A nanobody against an archaeal ASCH domain

The surface covered by this nanobody was a patch of helices, loops and short stretches of strand, where charged side chains lay among aromatic and aliphatic ones. It belonged to an ASCH domain-containing protein from Euryarchaeota.

The target sequence: MMTEKKKGLIVREPYATLIVEGEKVWEIRKSRTKIRGEVLIISNGKAIGKAELVDVLGPFSPEELAEHFDKHRAEPEFLKEYSNGKPLYAWVFKNAEKFEKPKEVEMAKGVQIWANVVLKD

The starting nanobody: QVQLQESGGGLVQAGGSLRLSCAASGYTFSKYVVGWYRQAPGKEREFVAAIFSGGRTYYADSVKGRFTISRDNAKNTVYLQMNSLKPEDTAVYYCAAPNPKYDDDYDYWGQGTQVTVSS

Predicted complex (target, then binder):
Amino acid sequence: MMTEKKKGLIVREPYATLIVEGEKVWEIRKSRTKIRGEVLIISNGKAIGKAELVDVLGPFSPEELAEHFDKHRAEPEFLKEYSNGKPLYAWVFKNAEKFEKPKEVEMAKGVQIWANVVLKD
Amino acid sequence: QVQLQESGGGLVQAGGSLRLSCAASGYTFSKYVVGWYRQAPGKEREFVAAIFSGGRTYYADSVKGRFTISRDNAKNTVYLQMNSLKPEDTAVYYCAAPNPKYDDDYDYWGQGTQVTVSS
Repeated sequence: MMTEKKKGLIVREPYATLIVEGEKVWEIRKSRTKIRGEVLIISNGKAIGKAELVDVLGPFSPEELAEHFDKHRAEPEFLKEYSNGKPLYAWVFKNAEKFEKPKEVEMAKGVQIWANVVLKD
Repeated sequence: QVQLQESGGGLVQAGGSLRLSCAASGYTFSKYVVGWYRQAPGKEREFVAAIFSGGRTYYADSVKGRFTISRDNAKNTVYLQMNSLKPEDTAVYYCAAPNPKYDDDYDYWGQGTQVTVSS
């Protein structure tokens, strides 16, 4: 049996924790993604949990996203500066699960946003 | 330029209390989520608590009921009140705030303040 690589999404705190605890169901990014299914949520170089990426919504303006704070938990001023006048997209997560302890992963150095990881459980 | 400075760490007996402060210059705390994080020797940095611009707070399970995050916007300062301290709370504590120009790798971080809880 080969050890399978999994998709890891690199997320800043506190948003990574909010995703795995189910408090944040939209991750706001500057682009769409075609990736779907189970992804590991990577915080500080470790997998802290997993969630299922089920949809990508958009485009949105920061103003439109302000009505959805309870979904994405991003501050209006942050979204305005992050967008820099360009459209934003919501990556929709379901079935979040927080691991009891962060799990070690092997992944390439210097990757951003997406990583192909090997979970060391 | 943006500077975050933690203070208030120290040595305390188990069951004791400490209050950490994080003061910012060049950054307006009232507009952004601000968080406390900690890193114990030989362990990964972990999330402790966050406070949003509207005052909503969020805590790691390990500190709920013992730690309280708060903010004084007039002083541009965020606090972490730590009660009922345990030896496992021993760590360097950091405050951090987002840099919205970048995705994940470039948040603003303080230098950290050491908290040591002796049994």

All structures and binding outcomes here were computed, and none was measured. Numbering ran sequentially along each chain, without an antibody scheme. Each step made substitutions in the baseline, meaning the best nanobody so far.

The first step put tyrosine in place of Ser53 in CDR2 and methionine in place of Pro98 in CDR3. The serine had hydrogen-bonded to target Glu75, while the proline grazed target Arg12. The pair was expected to weaken binding greatly. No reliable bound arrangement emerged, and neither substitution could be blamed alone.

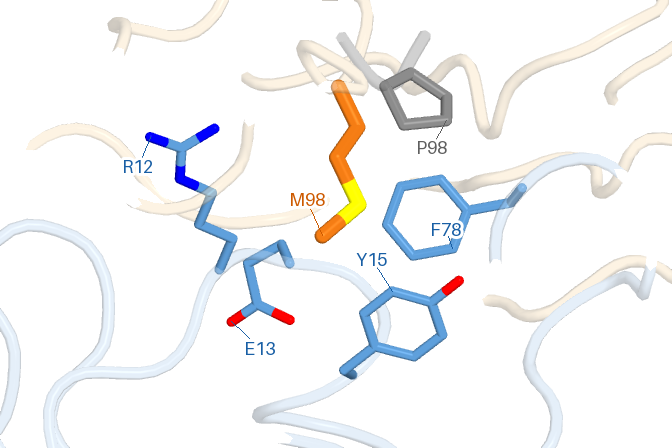
Methionine in place of Pro98 near target Arg12 and Phe78, with the old side chain gray, the new one orange and target residues blue. Only one of the repeated predictions is pictured each time, with dashes for its possible hydrogen bonds; some don't hold up in repeat predictions, and the text doesn't count them.

Next came methionine in place of Val33 in CDR1 and valine in place of Asp103 in CDR3. Val33 had touched target Pro14; the aspartate had a salt bridge to target Arg29 and a hydrogen bond to Tyr82. This variant probably bound worse, by prediction. Methionine added packing, but valine lost both polar links, which may have outweighed it.

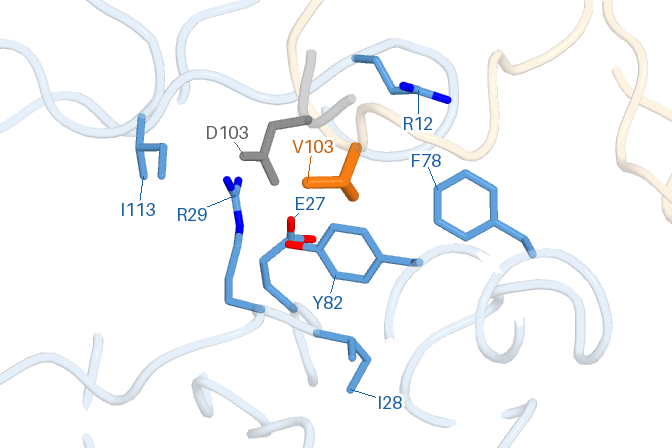
Valine in place of Asp103, among target Arg29, Phe78 and Tyr82.

Then came leucine in place of Phe52, whose CDR2 ring had rested on target Phe69, Arg73 and Glu75. Predicted affinity was higher, and this became the baseline. Leucine kept only the Glu75 contact, while binder Lys31 and Tyr32 gained contacts with target Glu81. A smaller side chain perhaps let the neighboring loop settle closer.

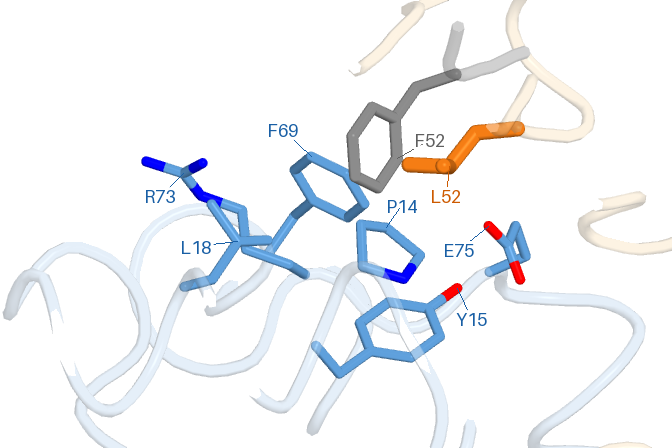
Leucine in place of Phe52, beside target Phe69, Arg73 and Glu75.

Alanine in place of Pro98 changed a residue that only brushed target Arg12. In silico, it lowered affinity sharply. The complex could not be placed with confidence, suggesting that proline's rigid ring mattered for the shape of CDR3.

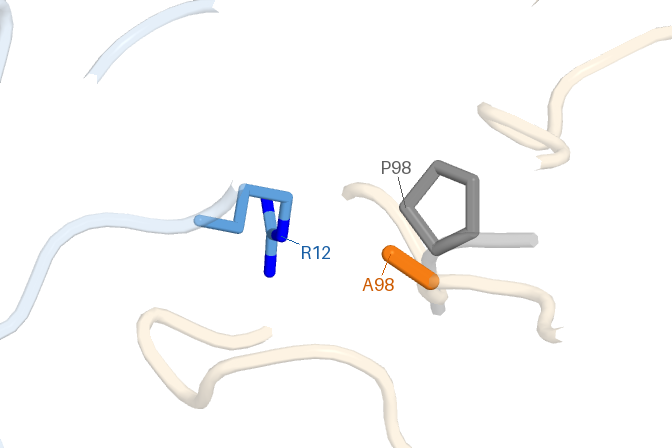
Alanine in place of Pro98, beside target Arg12.

The fifth step put serine in place of Asp104 and glutamate in place of Asp105. Both CDR3 residues had bonded to target Arg12 through their backbones, and Asp104 also paired with target Arg29. In modelled binding, this was an improvement, and both were kept. Serine hydrogen-bonded to the backbone of target Gln112, and the longer glutamate reached target Ile10. Binder Asp103 also no longer sat close to target Glu27, so reduced repulsion may have contributed.

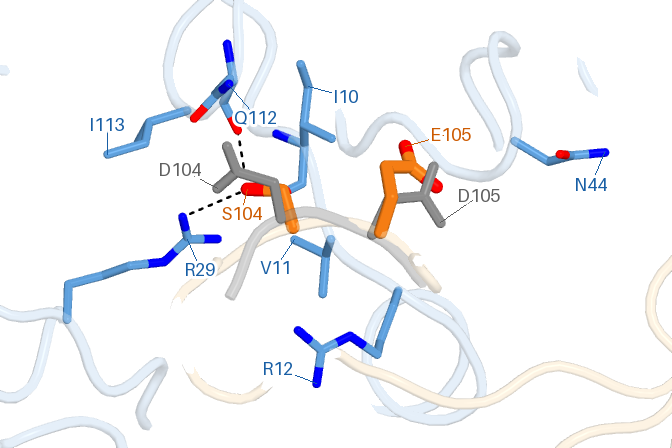
Serine in place of Asp104 and glutamate in place of Asp105, with target Ile10, Arg12, Arg29 and Gln112.

Tyrosine in place of Lys31, in CDR1, came with glutamine in place of Leu52. The lysine had touched target Glu77 and paired with Glu81; the leucine lay against target Glu75. Binding was expected to stay about the same, so the baseline stood. Tyrosine lost the salt bridge, while glutamine's hydrogen bonds to target Tyr15 and the Arg73 backbone possibly compensated.

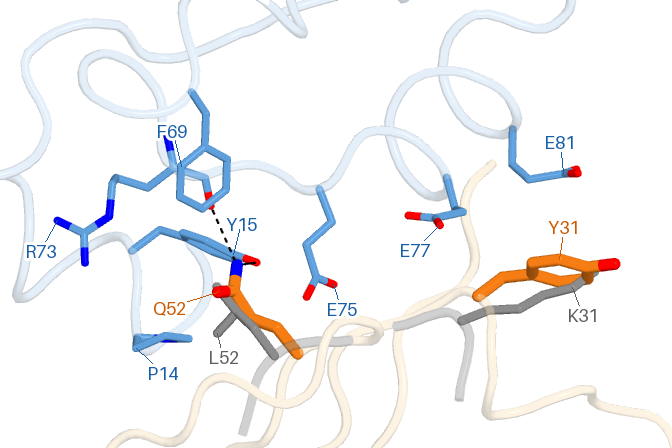
Glutamine in place of Leu52 and tyrosine in place of Lys31, with target Tyr15, Arg73, Glu77 and Glu81.

Valine in place of Leu52 was then combined with phenylalanine in place of Tyr102, in CDR3. The old residues had contacted target Glu75 and Arg12, respectively. The modelled variant probably bound about equally and was set aside. Both contacts survived, and since position 102 bonded through its backbone, its hydroxyl seemed dispensable.

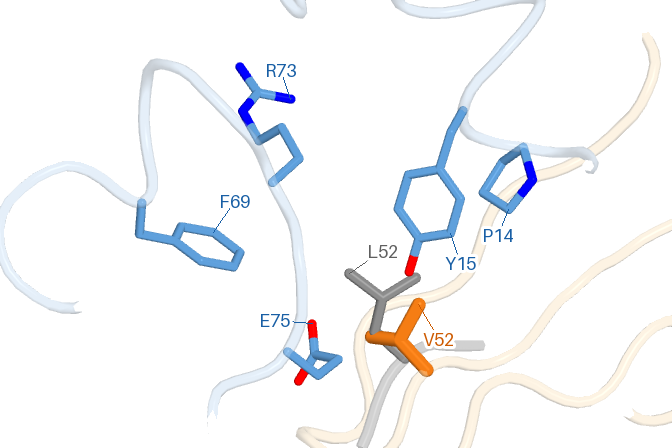
Valine in place of Leu52, near target Pro14, Tyr15 and Glu75.

The eighth step put tyrosine in place of Leu52 and lysine in place of Tyr58, both in CDR2. Leucine had touched target Glu75, and Tyr58 had covered target Pro14 and Leu18. Computed affinity was far lower than the baseline's. The new tyrosine met target Phe69 and Arg73, and lysine formed salt bridges with target Glu21 and Glu23, but CDR1 lost contacts with target Glu81. Renewed bulk at 52, lost hydrophobic cover at 58, or both could have been responsible.

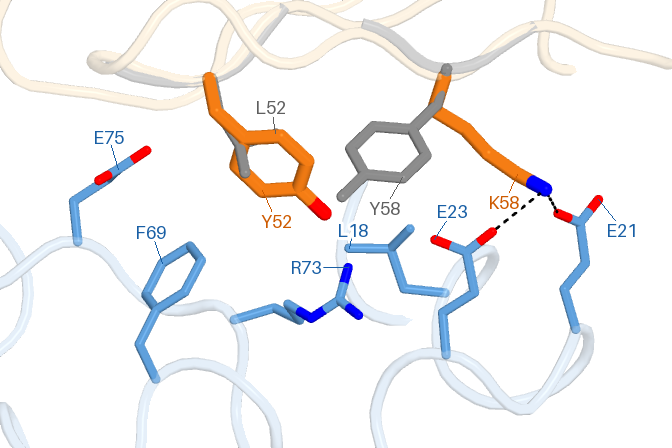
Tyrosine in place of Leu52 and lysine in place of Tyr58, with the old binder overlaid on the new pose, near target Glu21, Glu23, Phe69 and Arg73.

In CDR1, lysine in place of Tyr32 accompanied tyrosine in place of Val33. Tyr32 had leaned on target Phe78 and hydrogen-bonded to Glu81, while Val33 contacted target Tyr15 and Glu75. In silico, affinity fell steeply. Lysine paired with Glu81, and the new tyrosine reached target Arg12, Tyr15 and Phe78. Its bulk may have disturbed CDR3, which lost contacts, though the pairing left the cause uncertain.

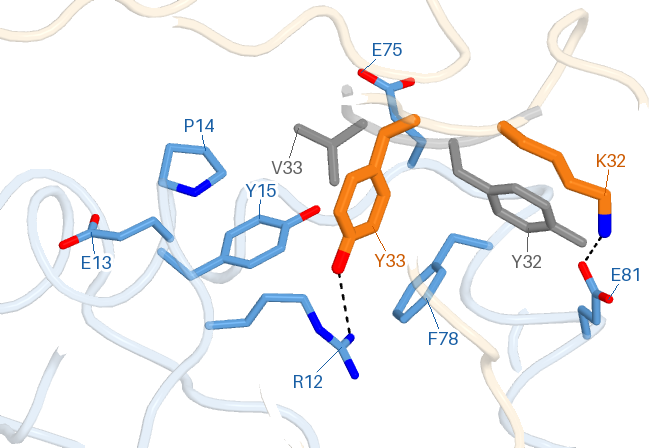
Tyrosine in place of Val33 and lysine in place of Tyr32, with target Arg12, Tyr15, Phe78 and Glu81.

Alanine in place of Pro98 was tried again on the current baseline, where proline rested against target Arg12. For predicted binding, it was a step backward. Alanine kept that contact, but binder Tyr32 lost its packing against target Phe78 and its hydrogen bond to Glu81, again suggesting a structural role for proline.

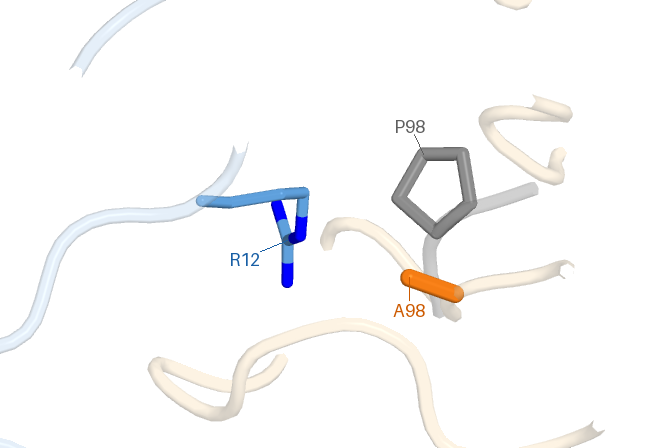
Alanine in place of Pro98, next to target Arg12.

Methionine in place of Tyr106 altered a CDR3 residue that had lain across target Arg12 and Glu13, hydrogen-bonding to the latter's backbone. This was expected to weaken binding. Methionine held only Arg12, and new bonds elsewhere in the loop apparently could not make up for the ring and hydroxyl.

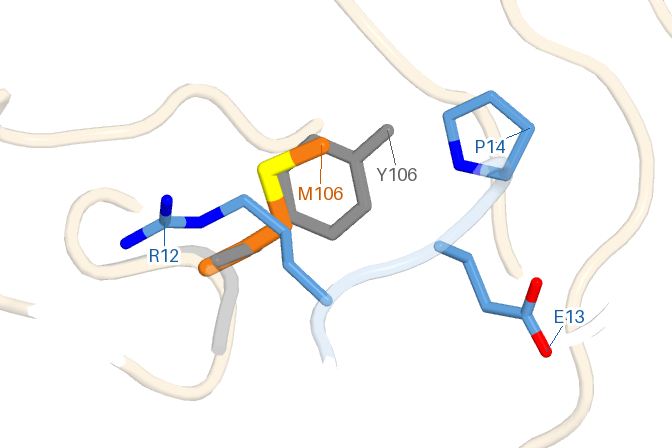
Methionine in place of Tyr106, beside target Arg12, Glu13 and Pro14.

The twelfth step put lysine in place of Ser53, which had sat against target Glu75. By prediction, the variant probably bound far worse. Lysine added a salt bridge to target Glu77, but binder Lys31 lost its contact there, and CDR3 lost contacts with target Arg29 and Gln112. A long side chain here may have shifted the whole binder.

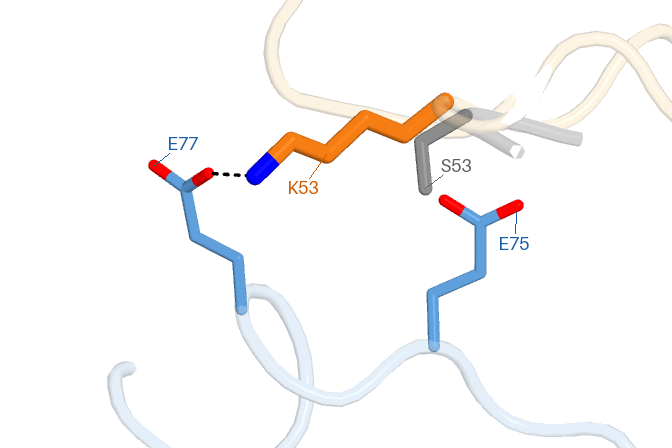
Lysine in place of Ser53, beside target Glu75 and Glu77.

Next was asparagine in place of Asp103, which still had its salt bridge to target Arg29 and hydrogen bond to Tyr82. Predicted affinity was far higher, making this the baseline. Asparagine hydrogen-bonded to target Arg12, Glu27 and the Ile28 backbone, held Arg29 through its own backbone, and nestled against Phe78 and Tyr82. An amide can donate hydrogen bonds, unlike aspartate or valine side chains, which likely suited this pocket's acceptors.

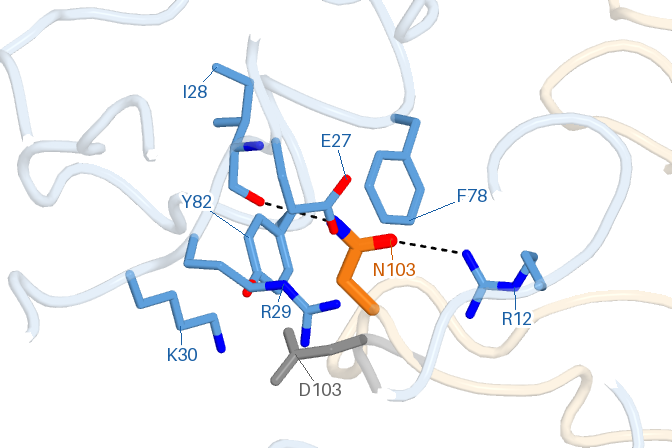
Asparagine in place of Asp103, among target Arg12, Glu27, Ile28, Arg29 and Tyr82.

Alanine in place of Val33 came with asparagine in place of Asp107, in CDR3. The valine's backbone had bonded to target Glu75, and the aspartate had paired with target Arg12. In silico, affinity hardly changed, and the baseline stayed. Alanine only skimmed Glu75 and asparagine found no steady partner, so those links were perhaps dispensable or offset by new packing elsewhere.

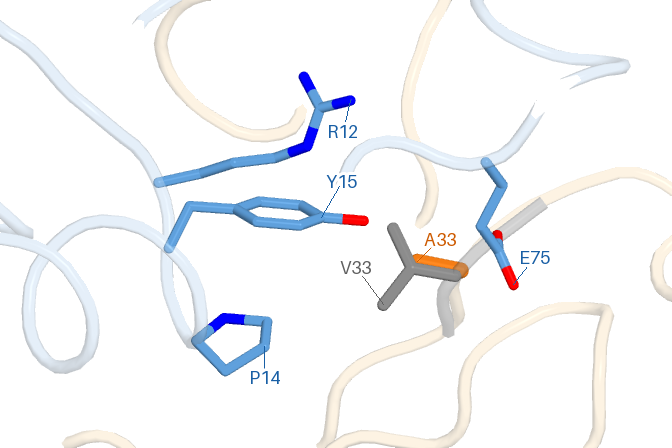
Alanine in place of Val33, near target Pro14, Tyr15 and Glu75.

Arginine in place of Tyr32 removed the ring that had contacted target Phe78 and Glu81. In modelled binding, this was neither a gain nor a loss, and it was not kept. Arginine formed a salt bridge to Glu81 while binder Lys31 lost its own, plausibly an even trade.

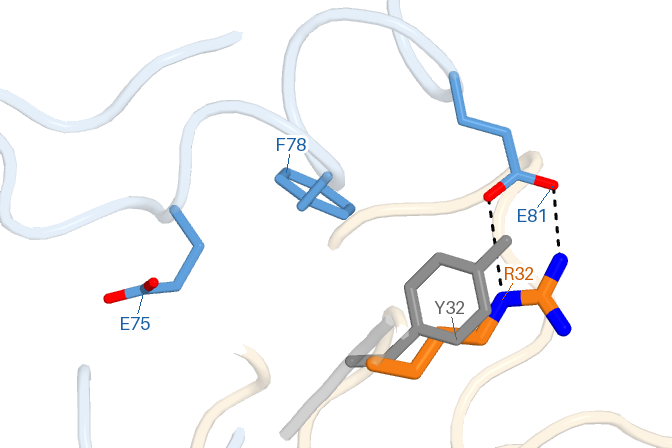
Arginine in place of Tyr32, beside target Glu75, Phe78 and Glu81.

Glycine in place of Glu105 removed a side chain that had touched target Ile10 and Ser43 and hydrogen-bonded to the Asn44 backbone. It was expected to weaken binding. Only a backbone bond to target Arg12 remained, so lost contacts and a floppier loop were both plausible causes.

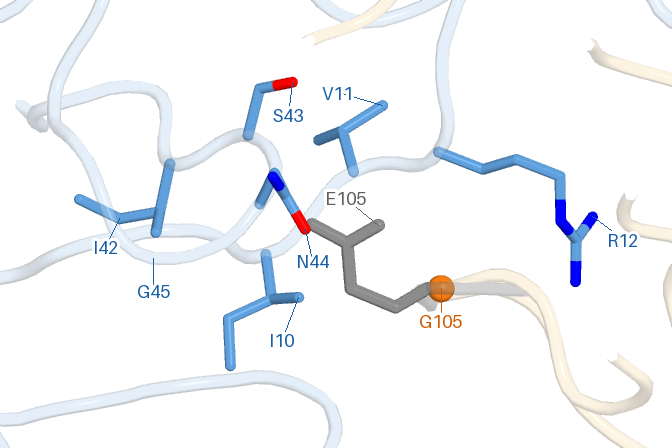
Glycine in place of Glu105, near target Ile10, Arg12, Ser43 and Asn44.

The best design therefore carried Leu52, Asn103, Ser104 and Glu105. It was predicted to bind far better than the start, with a confidently modelled interface.

Its sequence: QVQLQESGGGLVQAGGSLRLSCAASGYTFSKYVVGWYRQAPGKEREFVAAILSGGRTYYADSVKGRFTISRDNAKNTVYLQMNSLKPEDTAVYYCAAPNPKYNSEYDYWGQGTQVTVSS

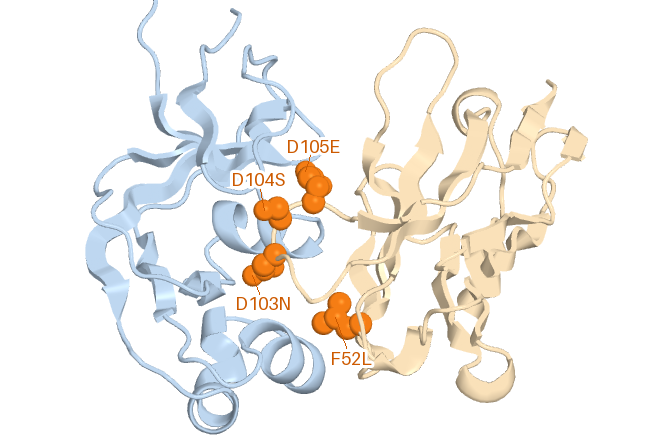
The whole final complex, with the target pale blue, the binder pale orange and side chains that differ from the start as orange spheres.

Overall, the predictions favored a CDR3 gathered around target Arg12. That meant proline at 98, a neutral amide at 103 facing target Glu27, serine at 104 together with glutamate at 105, and tyrosine at 106 against target Glu13. In CDR2, they favored a modest, nonaromatic side chain at 52 and a small serine at 53 beside target Glu75. Binder Tyr58 covered target Pro14 and Leu18, though it was never tested alone, and either tyrosine or arginine served at 32, opposite target Glu81.

The predictions argued against replacing binder Pro98, enlarging position 53 or stripping the side chain from 105, and less certainly against bulk at 33 or 52. A new salt bridge was a poor guide by itself, since several variants gained one and were still predicted to bind far worse.